Substitutions in an antibody Fv against a UPF0033 domain protein

The target was a UPF0033 domain-containing protein from Gammaproteobacteria: MSRTVVDTRFLLCPTPVLRLQERVNELVPGALIEVICTDPGCLYDIPAWCKLQGHQILDIRTQEHTHIILLEVGPQ

The starting Fv, numbered sequentially along each chain, was: VH: QVQLVESGPEMRKPGESLKISCKTSGYSFDDYYLAWVRQLPGKGLQWMGIIYPGYSEARYHPSVQGHVTMSTDSSLTTAYLQWSSLKASDTGIYYCARVSFSLFSGKIDVSWGQGTLVTVSS VL: DIQLTQSPDSLAVSLGERATINCKSSQSLLYEPVNINLLAWYQHKSGQPPKLLFFWASNRASGVSDRFSGSGSGTDFTLTIDNLQAEDVALYYCQHLWDEPYNFGQGTKLEIK

Folding the sequences together gives this model.
């Protein structure tokens, strides 16, 4: 399964969510997305956005000051 | 407790250099954006830009791009704003702020320094 | 760049009365997928740093009196101060958080009549 990468490093909230929404609109359910962000607000906002939109968080990891969030695009 | 303590008032002549500081404490310096906002005489507040200390990544408002430099020293948990050549129009009050916004949380946090008065006159 | 225009530039209001400050954005600040307006209000008193009053247009920040209210959506926003008190004399600013640069409005000076 290939993964789409959405790089939102150095963007202040809410811009990472806006960028993620734009990319998800181009994908189908079941697609995997790896979101890269630095703003700690992403750690709250991206999971909350996923819950509202029906996407599933699969993994969250942090390396140094970078957060990497793996999600699966949900139905519709 | 989050604290931002700015350096004291400065008096300079046009053409001189200046570096002012914002010493922080009470939070993880490298993980949060720090913004600079200024108030010029007779004008409102102006967003000058932000810096992400963890990568020393700064972005500037177009009106100050090339005129000021933002930097940090993580070992001192201190942010800096500097000019290589001051103008009289730089006279104003300069605030640093730690900015933490979230789209979905009810926890919006902006912590300010007390402001640094910079006076530039001949 | 998104521009914010406040009106009026200044106003004088009697103690105990209502002050109304408007902010108009050059483009919509409404993030439609979640119905959130990306606008904040600040109070700035001489000799003090700016104080956040409202975020996302109508969400009251900690420590802000319930005499203050924020409303509006899209391109038009309002800050209302009821039962005006002497400590409310200040400059008031809207700021957008849509994208960089995060410009402030030009400010509104509030005075006691």
């Amino acid at each position: 399964m290939s993964r789409t990468v959405v790089d939102t490093r150095f963007l202040l909230c809410p811009t990472p969510v806006l960028r993620l929404q734009e990319r998800v609109n181009e994908l189908v359910p079941g697609a995997l997305i790896e979101v890269i962000c630095t703003d700690p607000g992403c750690l709250y906002d991206i999971p909350a956005w996923c819950k509202l939109q029906g996407h599933q968080i699969l993994d969250i990891r942090t390396q140094e000051h970078t957060h990497i969030i793996l999600l699966e695009v949900g139905p519709q | 407790q989050v604290q931002l303590v700015e350096s004291g008032p400065e008096m300079r002549k046009p053409g001189e250099s200046l570096k002012i500081s914002c010493k922080t404490s009470g939070y993880s310096f490298d993980d949060y954006y720090l913004a600079w906002v200024r108030q010029l005489p007779g004008k409102g507040l102006q967003w000058m830009g932000i810096i992400y200390p963890g990568y020393s990544e700064a972005r500037y408002h177009p009106s100050v791009q090339g005129h000021v430099t933002m930097s940090t020293d993580s070992s001192l948990t201190t942010a800096y704003l500097q000019w290589s050549s001051l103008k009289a129009s730089d006279t104003g009050i300069y605030y640093c702020a730690r900015v933490s916004f979230s789209l979905f949380s009810g926890k919006i946090d902006v912590s300010w320094g007390q402001g640094t008065l910079v006076t530039v006159s001949s | 760049d998104i521009q914010l225009t406040q009106s009026p530039d200044s106003l004088a209001v009697s103690l105990g009365e209502r002050a109304t400050i408007n902010c108009k954005s050059s483009q919509s600040l409404l993030y439609e997928p979640v119905n959130i307006n990306l606008l904040a209000w600040y109070q700035h008193k001489s000799g003090q740093p700016p104080k956040l009053l409202f975020f996302w247009a109508s969400n009251r920040a900690s420590g802000v009196s319930d005499r203050f209210s924020g409303s509006g959506s899209g391109t038009d926003f309002t800050l209302t101060i009821d039962n005006l008190q002497a400590e409310d004399v200040a400059l008031y600013y809207c700021q957008h958080l849509w994208d960089e640069p995060y410009n402030f409005g030009q400010g509104t000076k509030l005075e006691i009549k």

All structures and outcomes here came from computed predictions, not from measurements of binding.

The first mutant, VH L103R + VL P33Y + VL Y102F, was strongly disfavored by the calculation. In the starting template, VH L103 lay against target P14 and V17, VL Y102 met target L12, and VL P33 only grazed the surface. The mutant could not be placed reliably. A charge on that nonpolar patch may have been costly, but the substitutions were not separated.

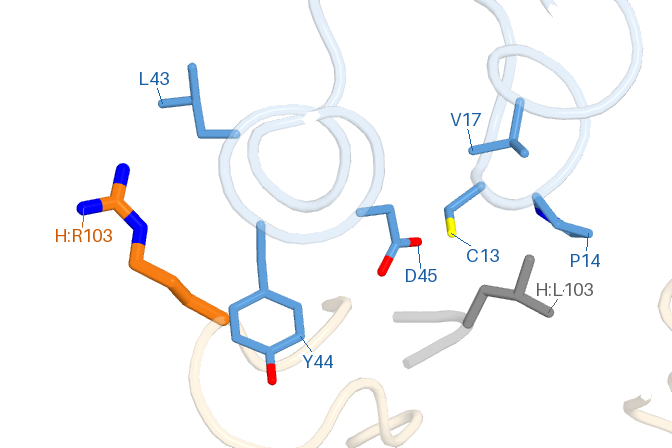
VH L103R overlaid on the earlier pose near target P14, V17 and D45, with the old side chain gray, the new one orange and target residues blue. In every panel, a dashed line is a polar contact in that particular model; the text counts only contacts that most of the models share.

VH Y55H left predicted affinity about unchanged, and the template stayed. Histidine gave up the tyrosine's packing on target T38 and H65, but still met F10, kept the hydrogen bond to T66 and added one to the E64 backbone. A smaller polar ring apparently sufficed.

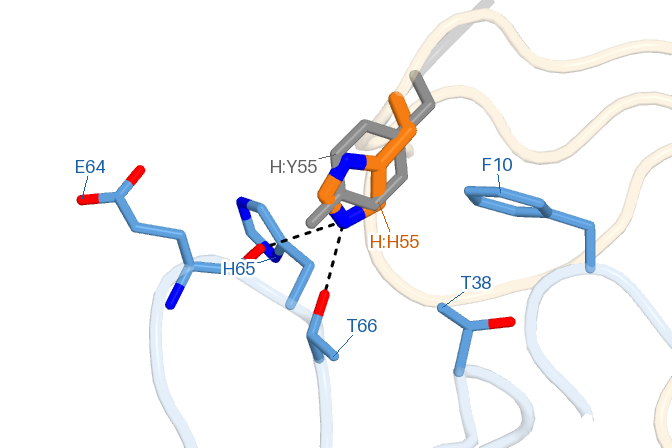
VH Y55H beside target F10, E64, H65 and T66.

VH Y52F was predicted to bind much more tightly and became the template. The ring still rested on target F10, T38 and H65. The hydroxyl's bonds to the T38 and H65 backbone disappeared, and VH Y55 now bonded to the H65 backbone instead. Perhaps the hydroxyl had not repaid the cost of shedding its water.

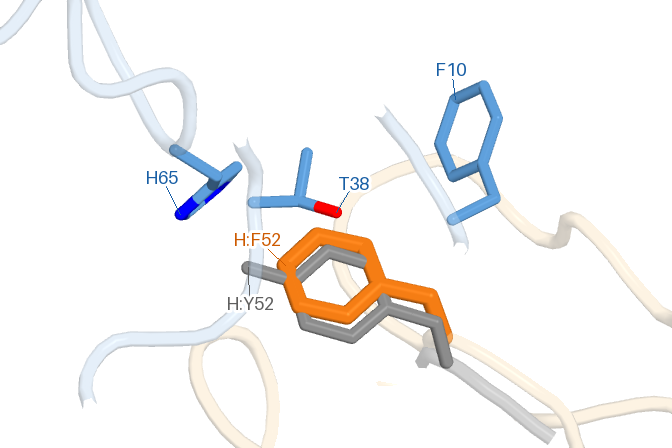
VH Y52F with target F10, T38 and H65.

The predicted effect of VH F101R was neutral, and it was not kept. Arginine's long stem covered target L12 and C13 as the ring had, and the residue added a hydrogen bond to the C13 backbone. Elsewhere, new polar contacts from VL came with lost packing on target V17, possibly an even trade.

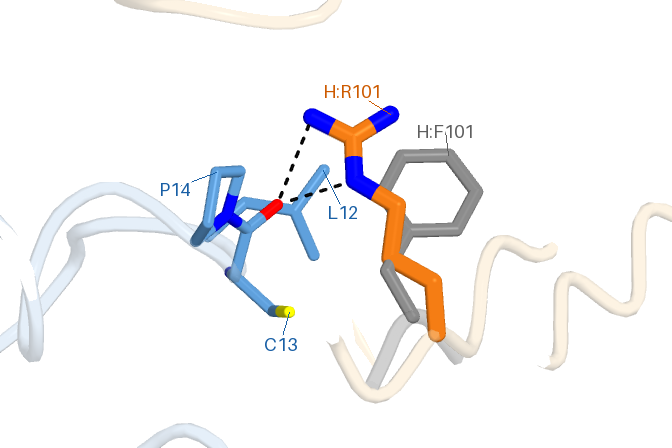
VH F101R near target L12, C13 and P14.

VL L38G also made little difference to predicted binding and was set aside. The leucine's contact with target P14 vanished, but VL Y31 moved onto that proline, which may have compensated.

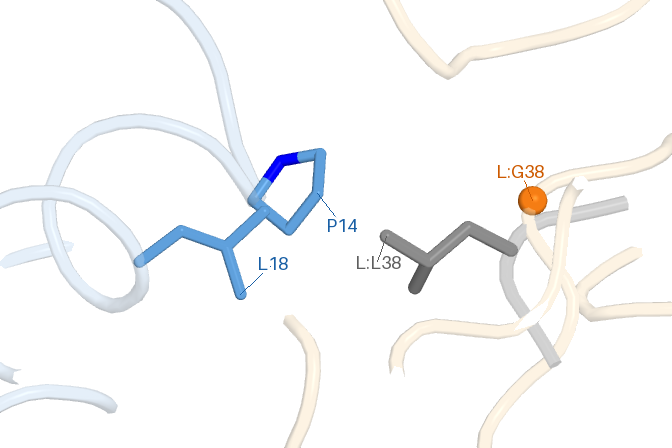
VL L38G facing target P14 and L18.

VH Y33W was expected to reduce affinity. The tyrosine had nestled against target F10, L11, L12 and D39, hydrogen bonding to T38 and the loop backbone. Tryptophan retained only packing on F10 and L12, while VH V99 and F101 lost L12. The indole was probably too bulky for this site.

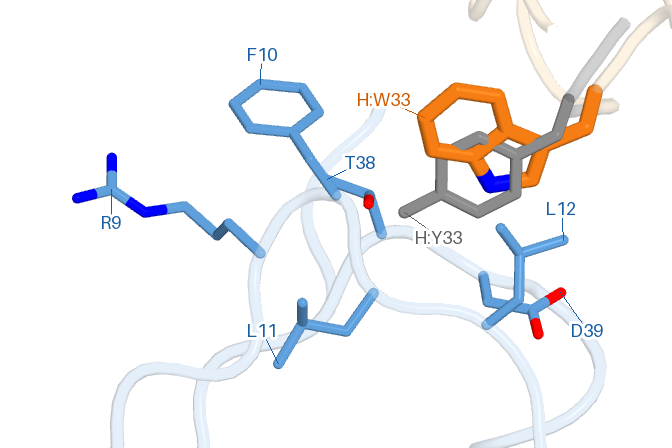
VH Y33W among target F10, L11, L12, T38 and D39.

For VH E57L + R59L + S105T, the predicted effect was strongly negative. VH E57 and R59 had flanked target F10, and VH S105 had touched target Y44. No dependable model of the complex emerged, so the loss could not be traced to any one substitution.

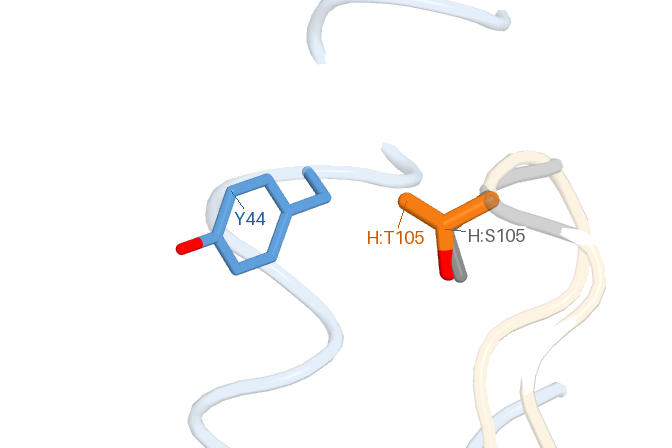
VH S105T next to target Y44.

VH S105I was predicted to bind more weakly. Isoleucine still met target Y44, but VH L103 slipped off target V17. A larger, branched side chain may have disturbed the seating of CDR-H3.

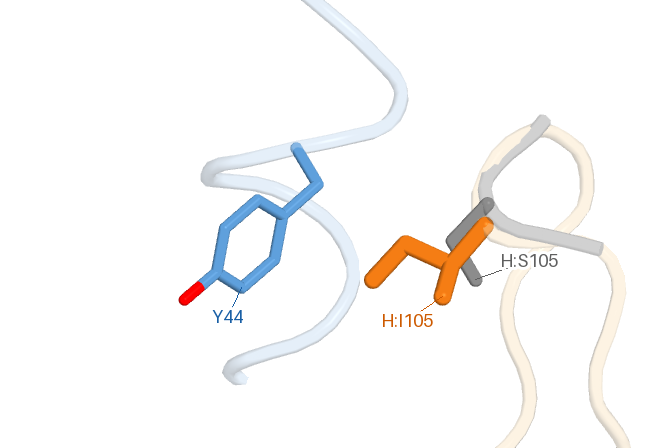
VH S105I next to target Y44.

The calculation strongly disfavored VH D30T + F52Y + F104L. VH T30 kept the contact with target H65. Restoring VH Y52 brought back its backbone bonds and cost VH Y55 its bond to H65, undoing an earlier improvement. At VH 104, leucine still met target Y44, A48 and W49 but no longer packed against D45 or L52. The reversion probably contributed, leaving the leucine's share uncertain.

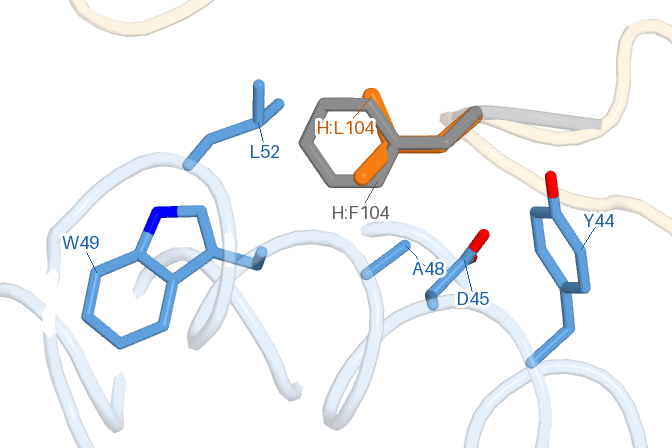
VH F104L against target Y44, D45, A48, W49 and L52.

VH Y55F was expected to lower affinity. Packing on target F10, T38 and H65 survived, but the hydrogen bonds to T66 and the H65 backbone did not. Since histidine had kept the T66 bond and been tolerated on the starting template, this position seemed to need a polar group, unlike nearby VH 52.

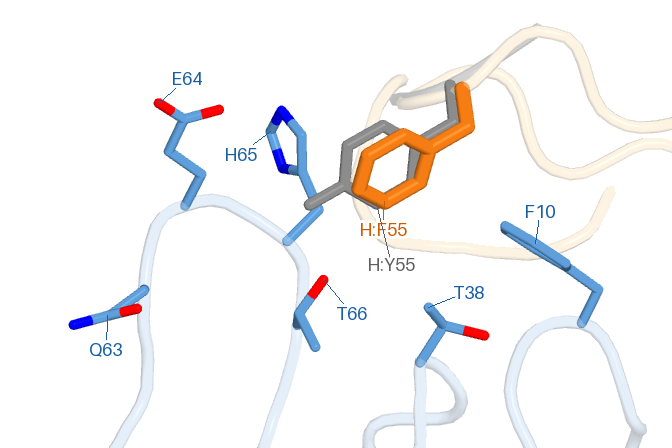
VH Y55F beside target F10, T38, H65 and T66.

The predicted effect of VH F101G was negative. Glycine abandoned the packing on target L12 and C13, and VH L103 lost target V17. Arginine had also cost that V17 contact without penalty, so the likelier causes were the missing side chain and a more flexible loop.

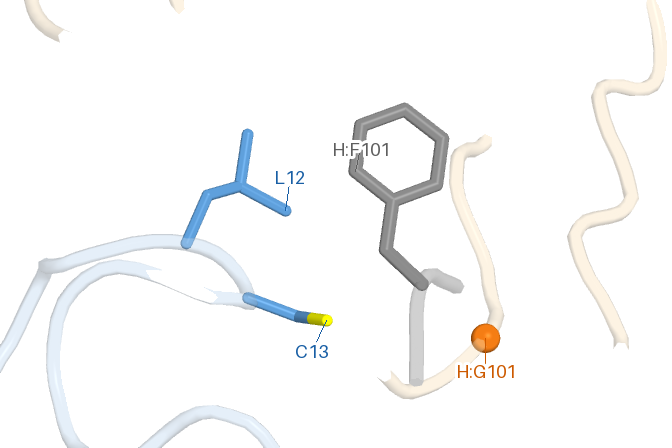
VH F101G near target L12 and C13.

VL W98R was favored by the calculation and joined the template. Tryptophan had leaned on target L18, whereas arginine only brushed T15 and L18. The contacts did not explain the gain.

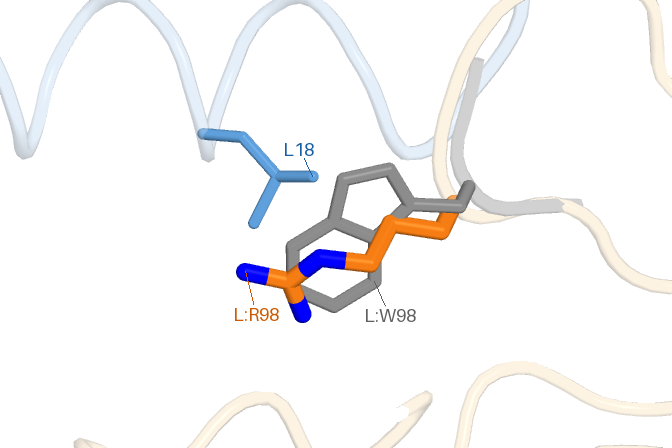
VL W98R near target L18.

VH E57D + VH F101V + VL V34S was predicted to bind far more weakly. VH D57 still touched target F10, VH V101 still met target L12 and C13, and VL 34 remained peripheral. Target V17 exchanged VL Y31 for VH F104 as a partner. These modest shifts accounted for neither the size of the loss nor its source.

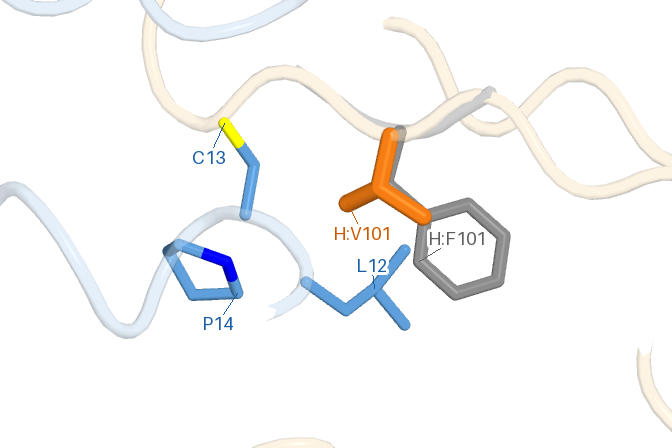
VH F101V near target L12, C13 and P14.

VH S100V + VH F101R + VL L38F was expected to enhance affinity, and all three substitutions were carried forward. VH 100 made no lasting target contact before or after. VH R101 again bonded to the target C13 backbone, and VL F38 extended the leucine's contact with target P14 to L18. VL W56 also reached target C13, while VH F104 lost target L52. Broader coverage by the new ring was a plausible benefit, and the arginine alone had earlier been neutral, but the gain belonged to the combination.

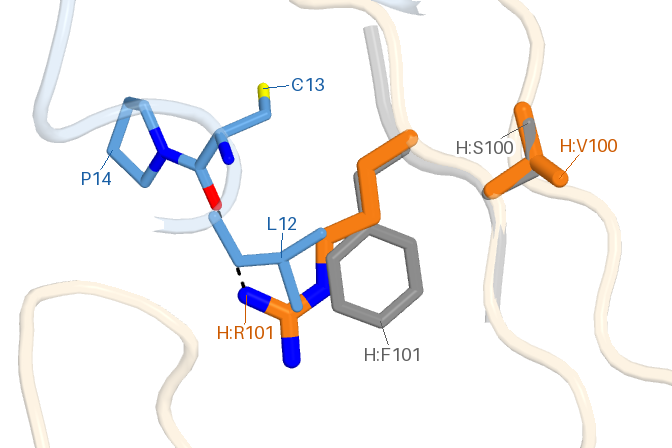
VH F101R and S100V near target L12, C13 and P14.

VH L103N had a strongly negative predicted effect. Its main chain still bonded to target D45, but the side chain left V17 for P14, and VH F104 and S105 both lost their packing on target Y44. A polar amide presumably suited this hydrophobic patch poorly and unsettled the loop tip.

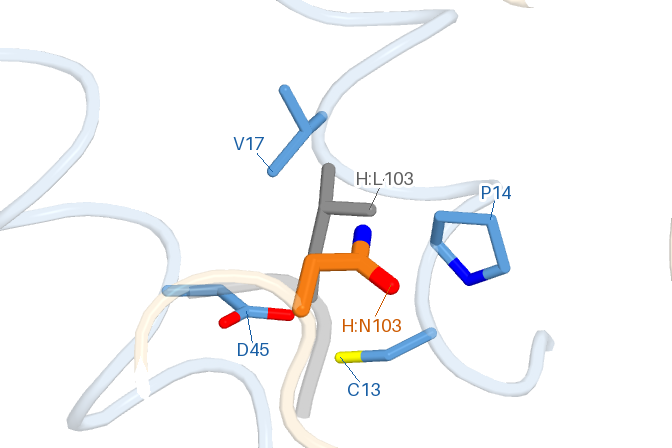
VH L103N with target P14, V17 and D45.

VH Y33F was predicted to bind about as well as the template, which was retained. Phenylalanine preserved the packing on target F10, L11, L12 and D39 while giving up the hydroxyl's hydrogen bonds. Taken with the tryptophan mutant, this suggested that ring fit mattered more here than polar contacts.

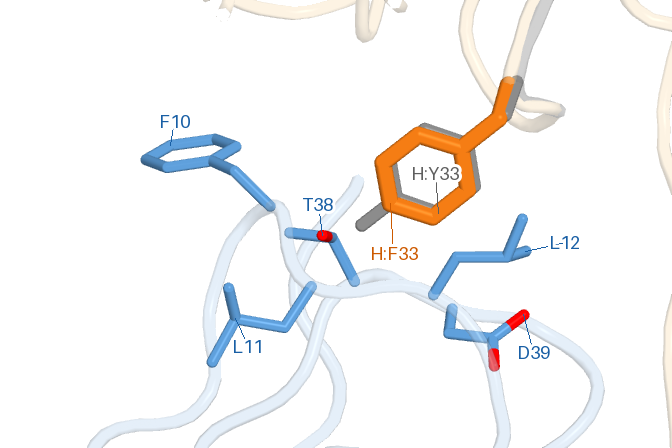
VH Y33F among target F10, L11, L12, T38 and D39.

VH F104K was expected to reduce affinity sharply. The ring had lain across target V17, Y44, D45, A48 and W49. Lysine kept the main-chain bond to D45 but packed only on Y44 and A48, and VH S105 lost Y44. Even with an acidic residue nearby, a slender charged chain apparently could not replace the broad aromatic face.

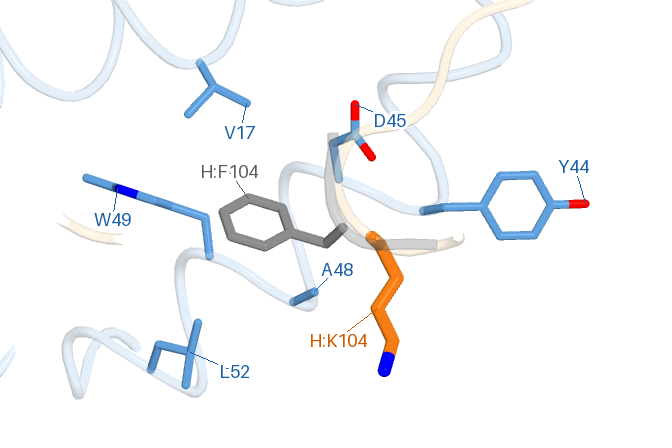
VH F104K against target V17, Y44, D45, A48 and W49.

The best design combined VH Y52F + S100V + F101R with VL L38F + W98R. It had a confidently modelled interface and was predicted to bind much more tightly than the starting Fv.

Its sequence was: VH: QVQLVESGPEMRKPGESLKISCKTSGYSFDDYYLAWVRQLPGKGLQWMGIIFPGYSEARYHPSVQGHVTMSTDSSLTTAYLQWSSLKASDTGIYYCARVVRSLFSGKIDVSWGQGTLVTVSS VL: DIQLTQSPDSLAVSLGERATINCKSSQSLLYEPVNINFLAWYQHKSGQPPKLLFFWASNRASGVSDRFSGSGSGTDFTLTIDNLQAEDVALYYCQHLRDEPYNFGQGTKLEIK

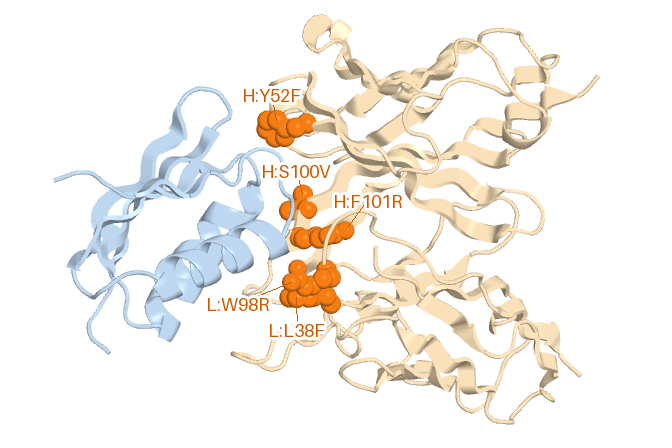
The final complex, with the target pale blue, the Fv pale orange and side chains that differ from the start as orange spheres.

Overall, the predictions favored hydrophobic side chains at the tip of CDR-H3: leucine at VH 103 against target V17, and phenylalanine at VH 104 on the helix bearing target Y44, A48 and W49. The main chain of both bonded to target D45, but those bonds did not rescue asparagine at 103 or lysine at 104. Beside them, VH 105 did better as serine than as isoleucine.

Around target F10, the calculation preferred phenylalanine at VH 52, tyrosine or phenylalanine rather than tryptophan at VH 33, and a ring at VH 55 able to hydrogen bond to target T66. VH 101 needed a substantial side chain over target L12 and C13, with phenylalanine and arginine both acceptable and glycine disfavored. Arginine was preferred to tryptophan at VL 98 for unclear reasons, while VH V100 and VL F38 had support only in combination. The clearest things to avoid in the predictions were polar side chains at VH 103 and 104 and the hydroxyl at VH 52.